Mutating a minibinder against a Bacillus DUF4183 domain-containing protein

Target, a DUF4183 domain-containing protein from Bacillus (possibly a single domain of it): MYISSTGQVGGLLNLSTLRIDLMNKTVETQVVNLLIFDTSVSPKATVFDETFNMPASSGTFRNFTPTIFPDQYEVVIRANTPNIVPFITGTAGVIGTLDANATFKSGDFFRWELPGAIVEL

Starting design, a minibinder of 94 residues: HHAALELIAKKPGNRYQVRVGKRIFNVRVEERGGRKGVRISLRDYEEMRADLAAAGFSEEEIDAIFAFMAENLDVLSAEEFAAAFEREFGRSLQ

The site lay mainly along the target's C-terminal segment, from Glu113 to Leu121. Binder Val38 and Ile40 in strand 4, and Leu42 in helix 1, made backbone hydrogen bonds along target Gly116, Ile118 and Glu120. Helix 1 also covered a nonpolar patch around target Val119, while helix 2 rested on the target's Pro115–Gly116 loop.

All structures and binding effects described here were computed, not measured. Each variant was made from the running best, initially the starting design. Residues belong to the binder unless marked as the target's.

1. Ile40Phe + Tyr45Ile changed a strand residue whose backbone paired with target Ile118 and Glu120, and a helix 1 ring that lay against target Met1, Ala117 and Val119. The variant ranked far lower than the starting design. No reliable binding arrangement emerged. Phenylalanine may have crowded the paired strands, or isoleucine may have fallen short of the patch that tyrosine covered.

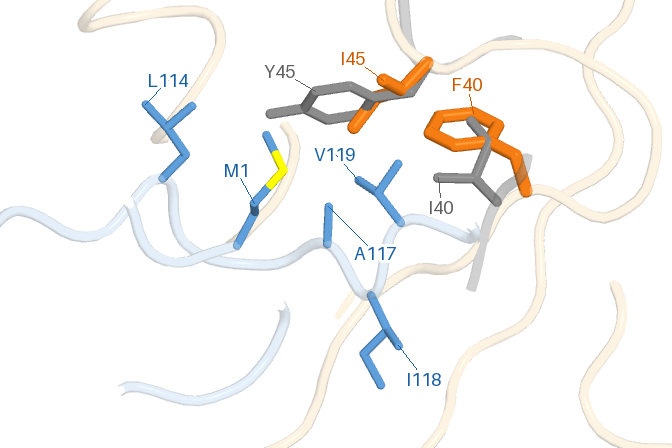
Ile40Phe + Tyr45Ile overlaid on the earlier pose beside target Met1, Leu114, Ala117, Ile118 and Val119, with old side chains gray, new ones orange and target residues blue. Only one of the repeated predictions is pictured each time, with dashes for its possible hydrogen bonds; some don't hold up in repeat predictions, and the text doesn't count them.

2. Arg32Leu + Leu42Asp replaced a loop arginine that grazed target Glu28, Gln30, Asn80 and Ile118, and a leucine nestled against target Val119 and Leu121. Predicted binding was far worse, and the binder could not be placed with confidence. Aspartate plausibly suffered from putting a negative charge beside nonpolar side chains and target Glu120, although the loop mutation may have contributed.

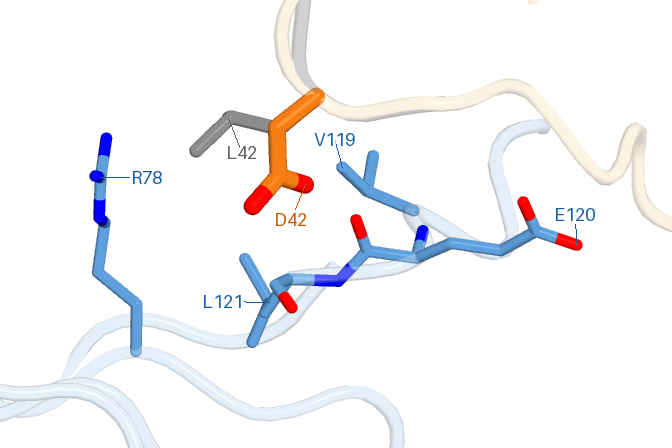
Leu42Asp overlaid on the earlier pose, with target Arg78, Val119, Glu120 and Leu121.

3. Gly37Leu + Asp63Asn altered a strand 4 glycine that only brushed target Gly116 and Ile118, and a helix 2 aspartate resting on target Pro115. This variant ranked higher and became the running best. Leu37 now packed against target Gly116 and Ile118, and Asn63 kept the proline contact. Elsewhere, Arg35 lost its hydrogen bond to target Tyr2, and Phe66 its contact with target Gly116. Added nonpolar packing, removal of a charge beside the proline, or both probably outweighed those losses.

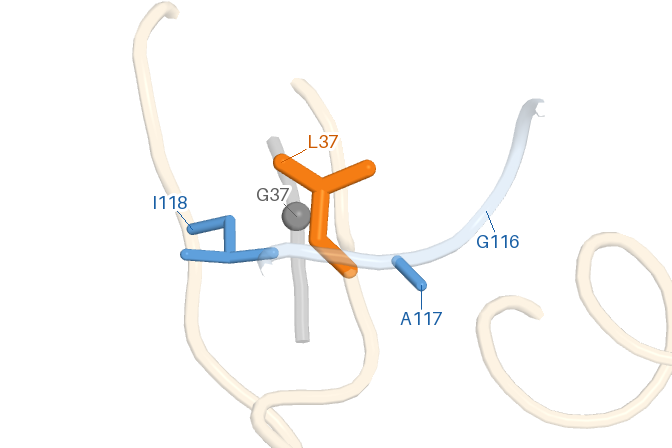
Gly37Leu, with target Gly116, Ala117 and Ile118.

4. Val38Leu + Tyr45Phe enlarged a residue backbone-bonded to target Gly116 and Ile118, and removed the hydroxyl from a ring now touching target Met1, Leu114, Ala117 and Val119. The pair ranked far below the running best. Both new residues retained these contacts, which therefore did not explain the drop.

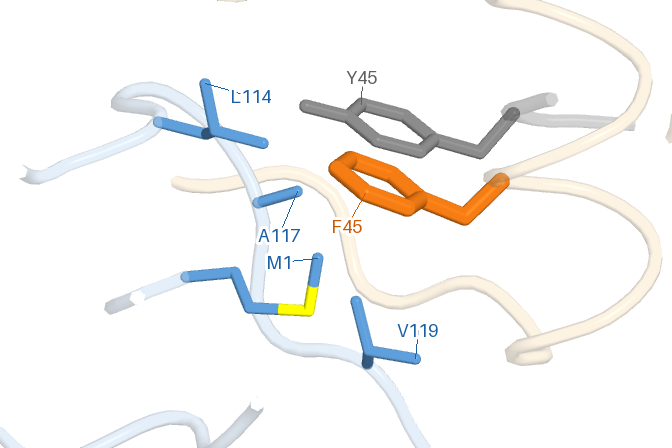
Tyr45Phe, with target Met1, Leu114, Ala117 and Val119.

5. Ile40Val + Ala70Gln trimmed the strand residue paired with target Ile118 and Glu120, and lengthened a helix 2 alanine lying on target Gly116. The variant was predicted to bind far worse. Its position on the target was uncertain. Glutamine may have lacked room against the target loop, or the methyl group lost at position 40 may have supported local packing.

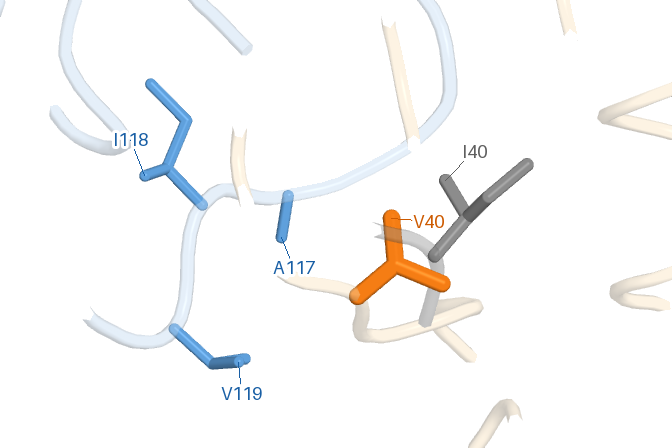
Ile40Val, with target Ala117, Ile118 and Val119.

6. Arg39Asp + Arg49Glu reversed two charges: Arg39 in strand 4 had formed a salt bridge with target Glu120, and Arg49 in helix 1 had lightly touched target Leu114. The design ranked far lower and gave no dependable complex. Repulsion between Asp39 and target Glu120 was a likely cause, though neither reversal was tested alone.

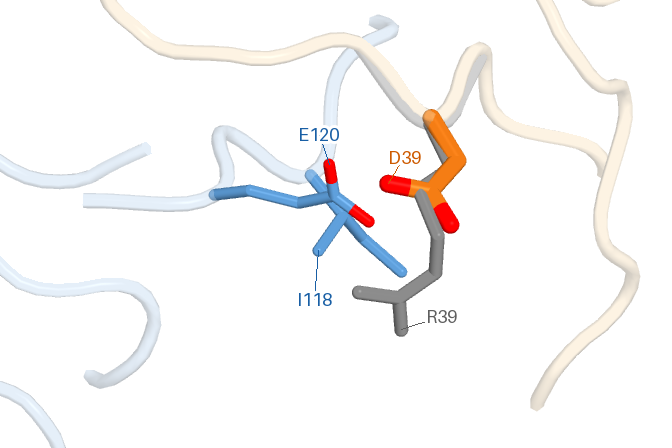
Arg39Asp overlaid on the earlier pose, with target Ile118 and Glu120.

7. Glu61Gln + Ala67Val changed two helix 2 residues, a glutamate without persistent target contact and an alanine that skimmed target Pro115 and Gly116. Predicted binding was better, and both mutations were carried forward. Val67 packed against target Pro115, while Gln61 still had no regular target partner. Phe66 regained its contact with target Gly116 as Ala70 loosened there. The larger nonpolar valine probably fitted the proline ring more closely, although an indirect effect of Gln61 remained possible.

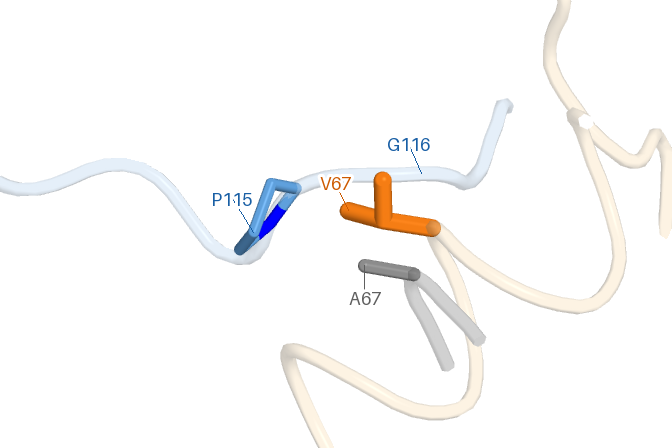
Ala67Val, with target Pro115 and Gly116.

8. Tyr45Lys + Asn63Met replaced the ring covering target Met1, Leu114, Ala117 and Val119, along with the asparagine on target Pro115. This combination ranked far lower. No convincing interface was found. Lysine would have brought a charge to a nonpolar patch while covering it less broadly, and methionine may also have fitted poorly beside the loop.

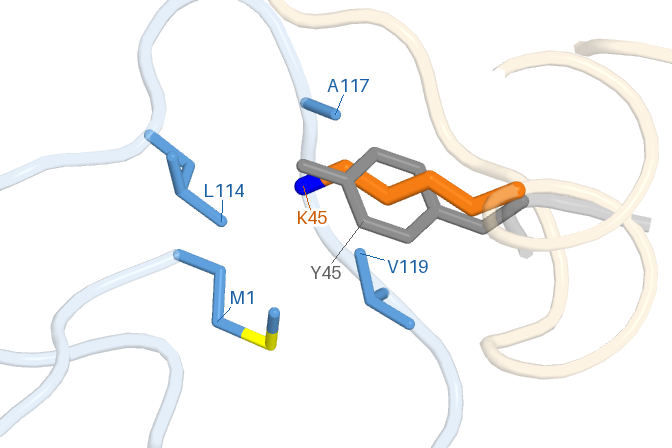
Tyr45Lys overlaid on the earlier pose, with target Met1, Leu114, Ala117 and Val119.

9. Ile40Gln + Glu46Pro altered the strand partner of target Ile118 and Glu120, and a helix 1 glutamate salt-bridged to target Arg78. Binding was predicted to be far worse, with the geometry of the complex left unresolved. Proline could not supply that salt bridge and may have distorted the helix, while glutamine may have been too polar for position 40.

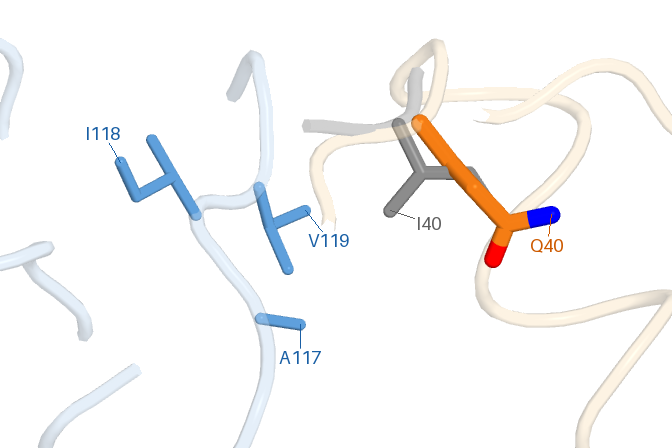
Ile40Gln overlaid on the earlier pose, with target Ala117, Ile118 and Val119.

10. Asn63Phe + Phe66Ser in effect moved an aromatic ring along helix 2, from the position touching target Gly116 to one touching target Pro115. The variant ranked far beneath the running best. Its contacts could not be assigned reliably. Serine may have left a gap at position 66, and phenylalanine may have been too bulky at 63.

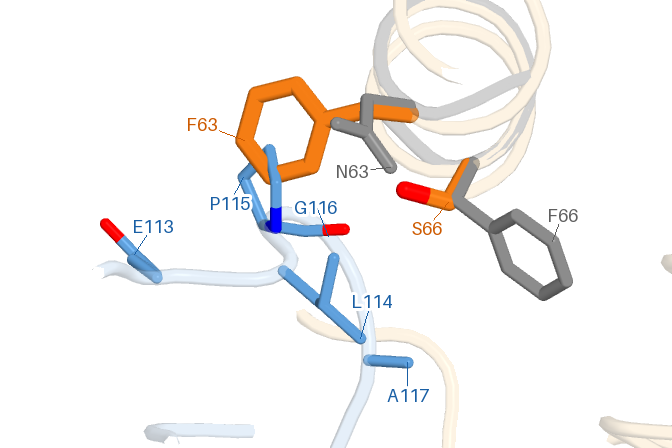
Asn63Phe + Phe66Ser overlaid on the earlier pose, with target Glu113 through Ala117.

11. Glu30Ile + Ala70His changed two residues with only glancing contacts, Glu30 in strand 3 with target Ile118 and Ala70 with target Gly116. The result was far worse predicted binding, without a trustworthy placement. Histidine, like glutamine earlier, may have needed more space than position 70 offered, but each had arrived with a second mutation.

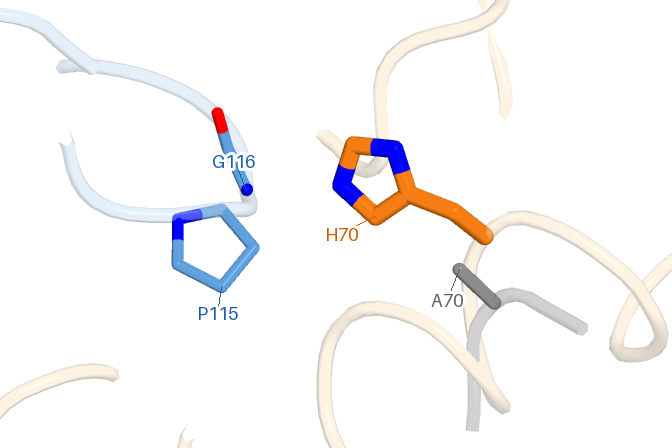
Ala70His, with target Pro115 and Gly116.

12. Arg35Ile + Asn63Gln replaced a loop arginine salt-bridged to target Glu113 and extended the amide side chain on target Pro115 by one carbon. This design ranked far lower, and its binding mode was uncertain. Isoleucine could not preserve the charge pair, which offered one explanation. The extra length at position 63 offered another.

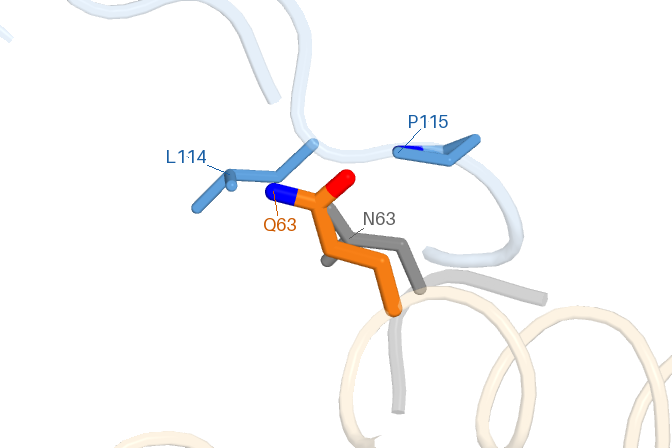
Asn63Gln, with target Leu114 and Pro115.

13. Asn63Asp + Val67Ala returned two residues that contacted target Pro115 to their starting identities. The variant was predicted to bind far worse than the running best. Asp63 still touched the proline, but Ala67 merely grazed target Gly116, and Phe66 lost its packing there. Because Leu37 and Gln61 were still present, this suggested that the neutral amide, the valine or both mattered for seating helix 2.

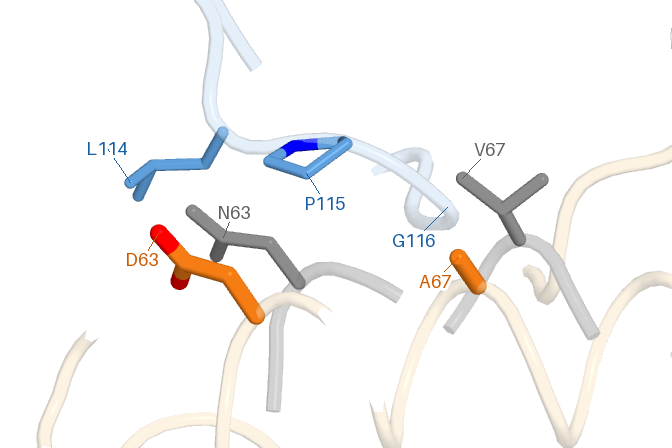
Asn63Asp + Val67Ala, with target Leu114, Pro115 and Gly116.

14. Val38Leu + Ile40Tyr enlarged the two strand residues whose backbones bonded to target Gly116, Ile118 and Glu120; Val38 also lay against target Ala117. The pair ranked far lower and yielded no well-defined complex. Both variants containing Leu38, and both with a ring at position 40, had now fared badly. Compact β-branched residues, which favor strands, probably suited these positions better.

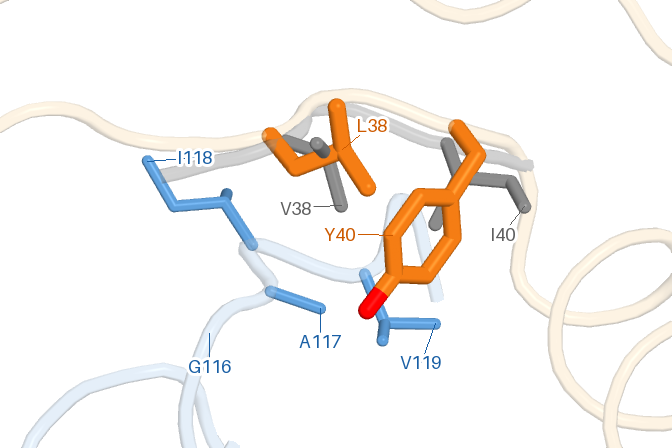
Val38Leu + Ile40Tyr overlaid on the earlier pose, with target Gly116 through Val119.

15. Arg32Pro + Tyr45Trp changed the loop arginine, by now packed against target Ile118, and the ring over target Met1, Leu114, Ala117 and Val119. The variant ranked higher and took over as the running best. Pro32 kept the contact with target Ile118, and Trp45 covered target Met1, Leu114 and Val119 but no longer Ala117. Arg39 gained packing against target Ile118, as did Arg49 against target Leu114. The broad indole may have seated helix 1 better, or proline may have stiffened the loop.

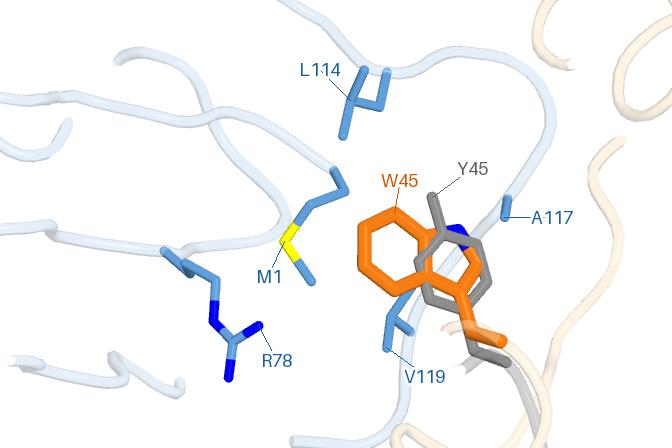
Tyr45Trp, with target Met1, Arg78, Leu114, Ala117 and Val119.

16. Leu37Phe + Arg39Gln replaced the leucine on target Gly116 and Ile118, and the arginine lying along target Ile118 and Glu120. Predicted binding became far worse, and no arrangement could be trusted. Phenylalanine may have overfilled the space that leucine occupied, while glutamine gave up a positive charge near target Glu120.

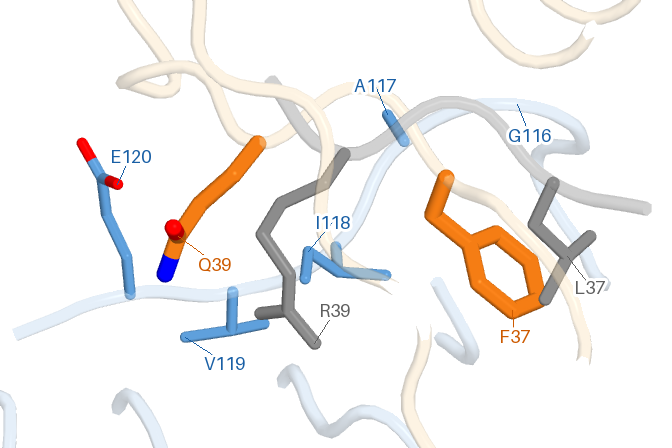
Leu37Phe + Arg39Gln, with target Gly116 through Glu120.

The best design overall was variant 15, carrying Arg32Pro + Gly37Leu + Tyr45Trp + Glu61Gln + Asp63Asn + Ala67Val. It ranked far higher than the starting design, and its interface was predicted with confidence.

Final sequence: HHAALELIAKKPGNRYQVRVGKRIFNVRVEEPGGRKLVRISLRDWEEMRADLAAAGFSEEQINAIFVFMAENLDVLSAEEFAAAFEREFGRSLQ

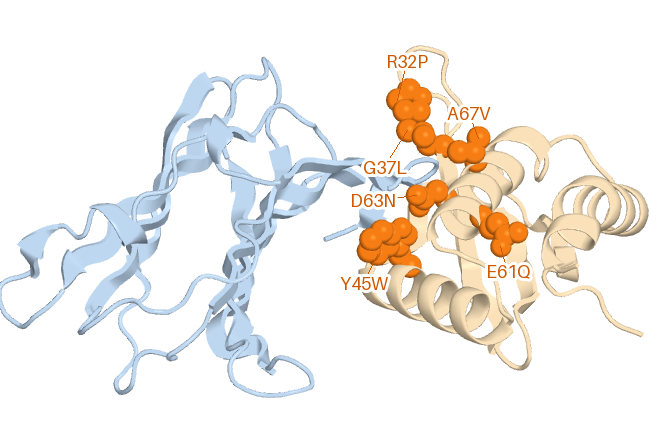
The whole final complex, with the target pale blue, the binder pale orange and side chains that differ from the start as orange spheres.

Because mutations came in pairs, the preferences of single positions remained inferences. The predictions favored a binder whose backbone paired with target Gly116, Ile118 and Glu120 through Val38, Ile40 and Leu42. Around this pairing they favored nonpolar cover: leucine at 37 and proline at 32 on target Ile118, leucine at 42 on target Val119 and Leu121, and tryptophan at 45 over target Met1, Leu114 and Val119. Against the target's Pro115–Gly116 loop, they favored a short neutral amide at 63, phenylalanine at 66, valine at 67 and a small residue at 70. Complementary charges completed the interface, with Arg35 facing target Glu113, Arg39 near target Glu120 and Glu46 facing target Arg78.

The predictions disfavored variants that replaced Val38 or Ile40, even conservatively, put a charge at 42 or 45, or removed those complementary charges. They also argued against proline within helix 1, a phenyl ring at 37, and larger side chains at 63 or 70.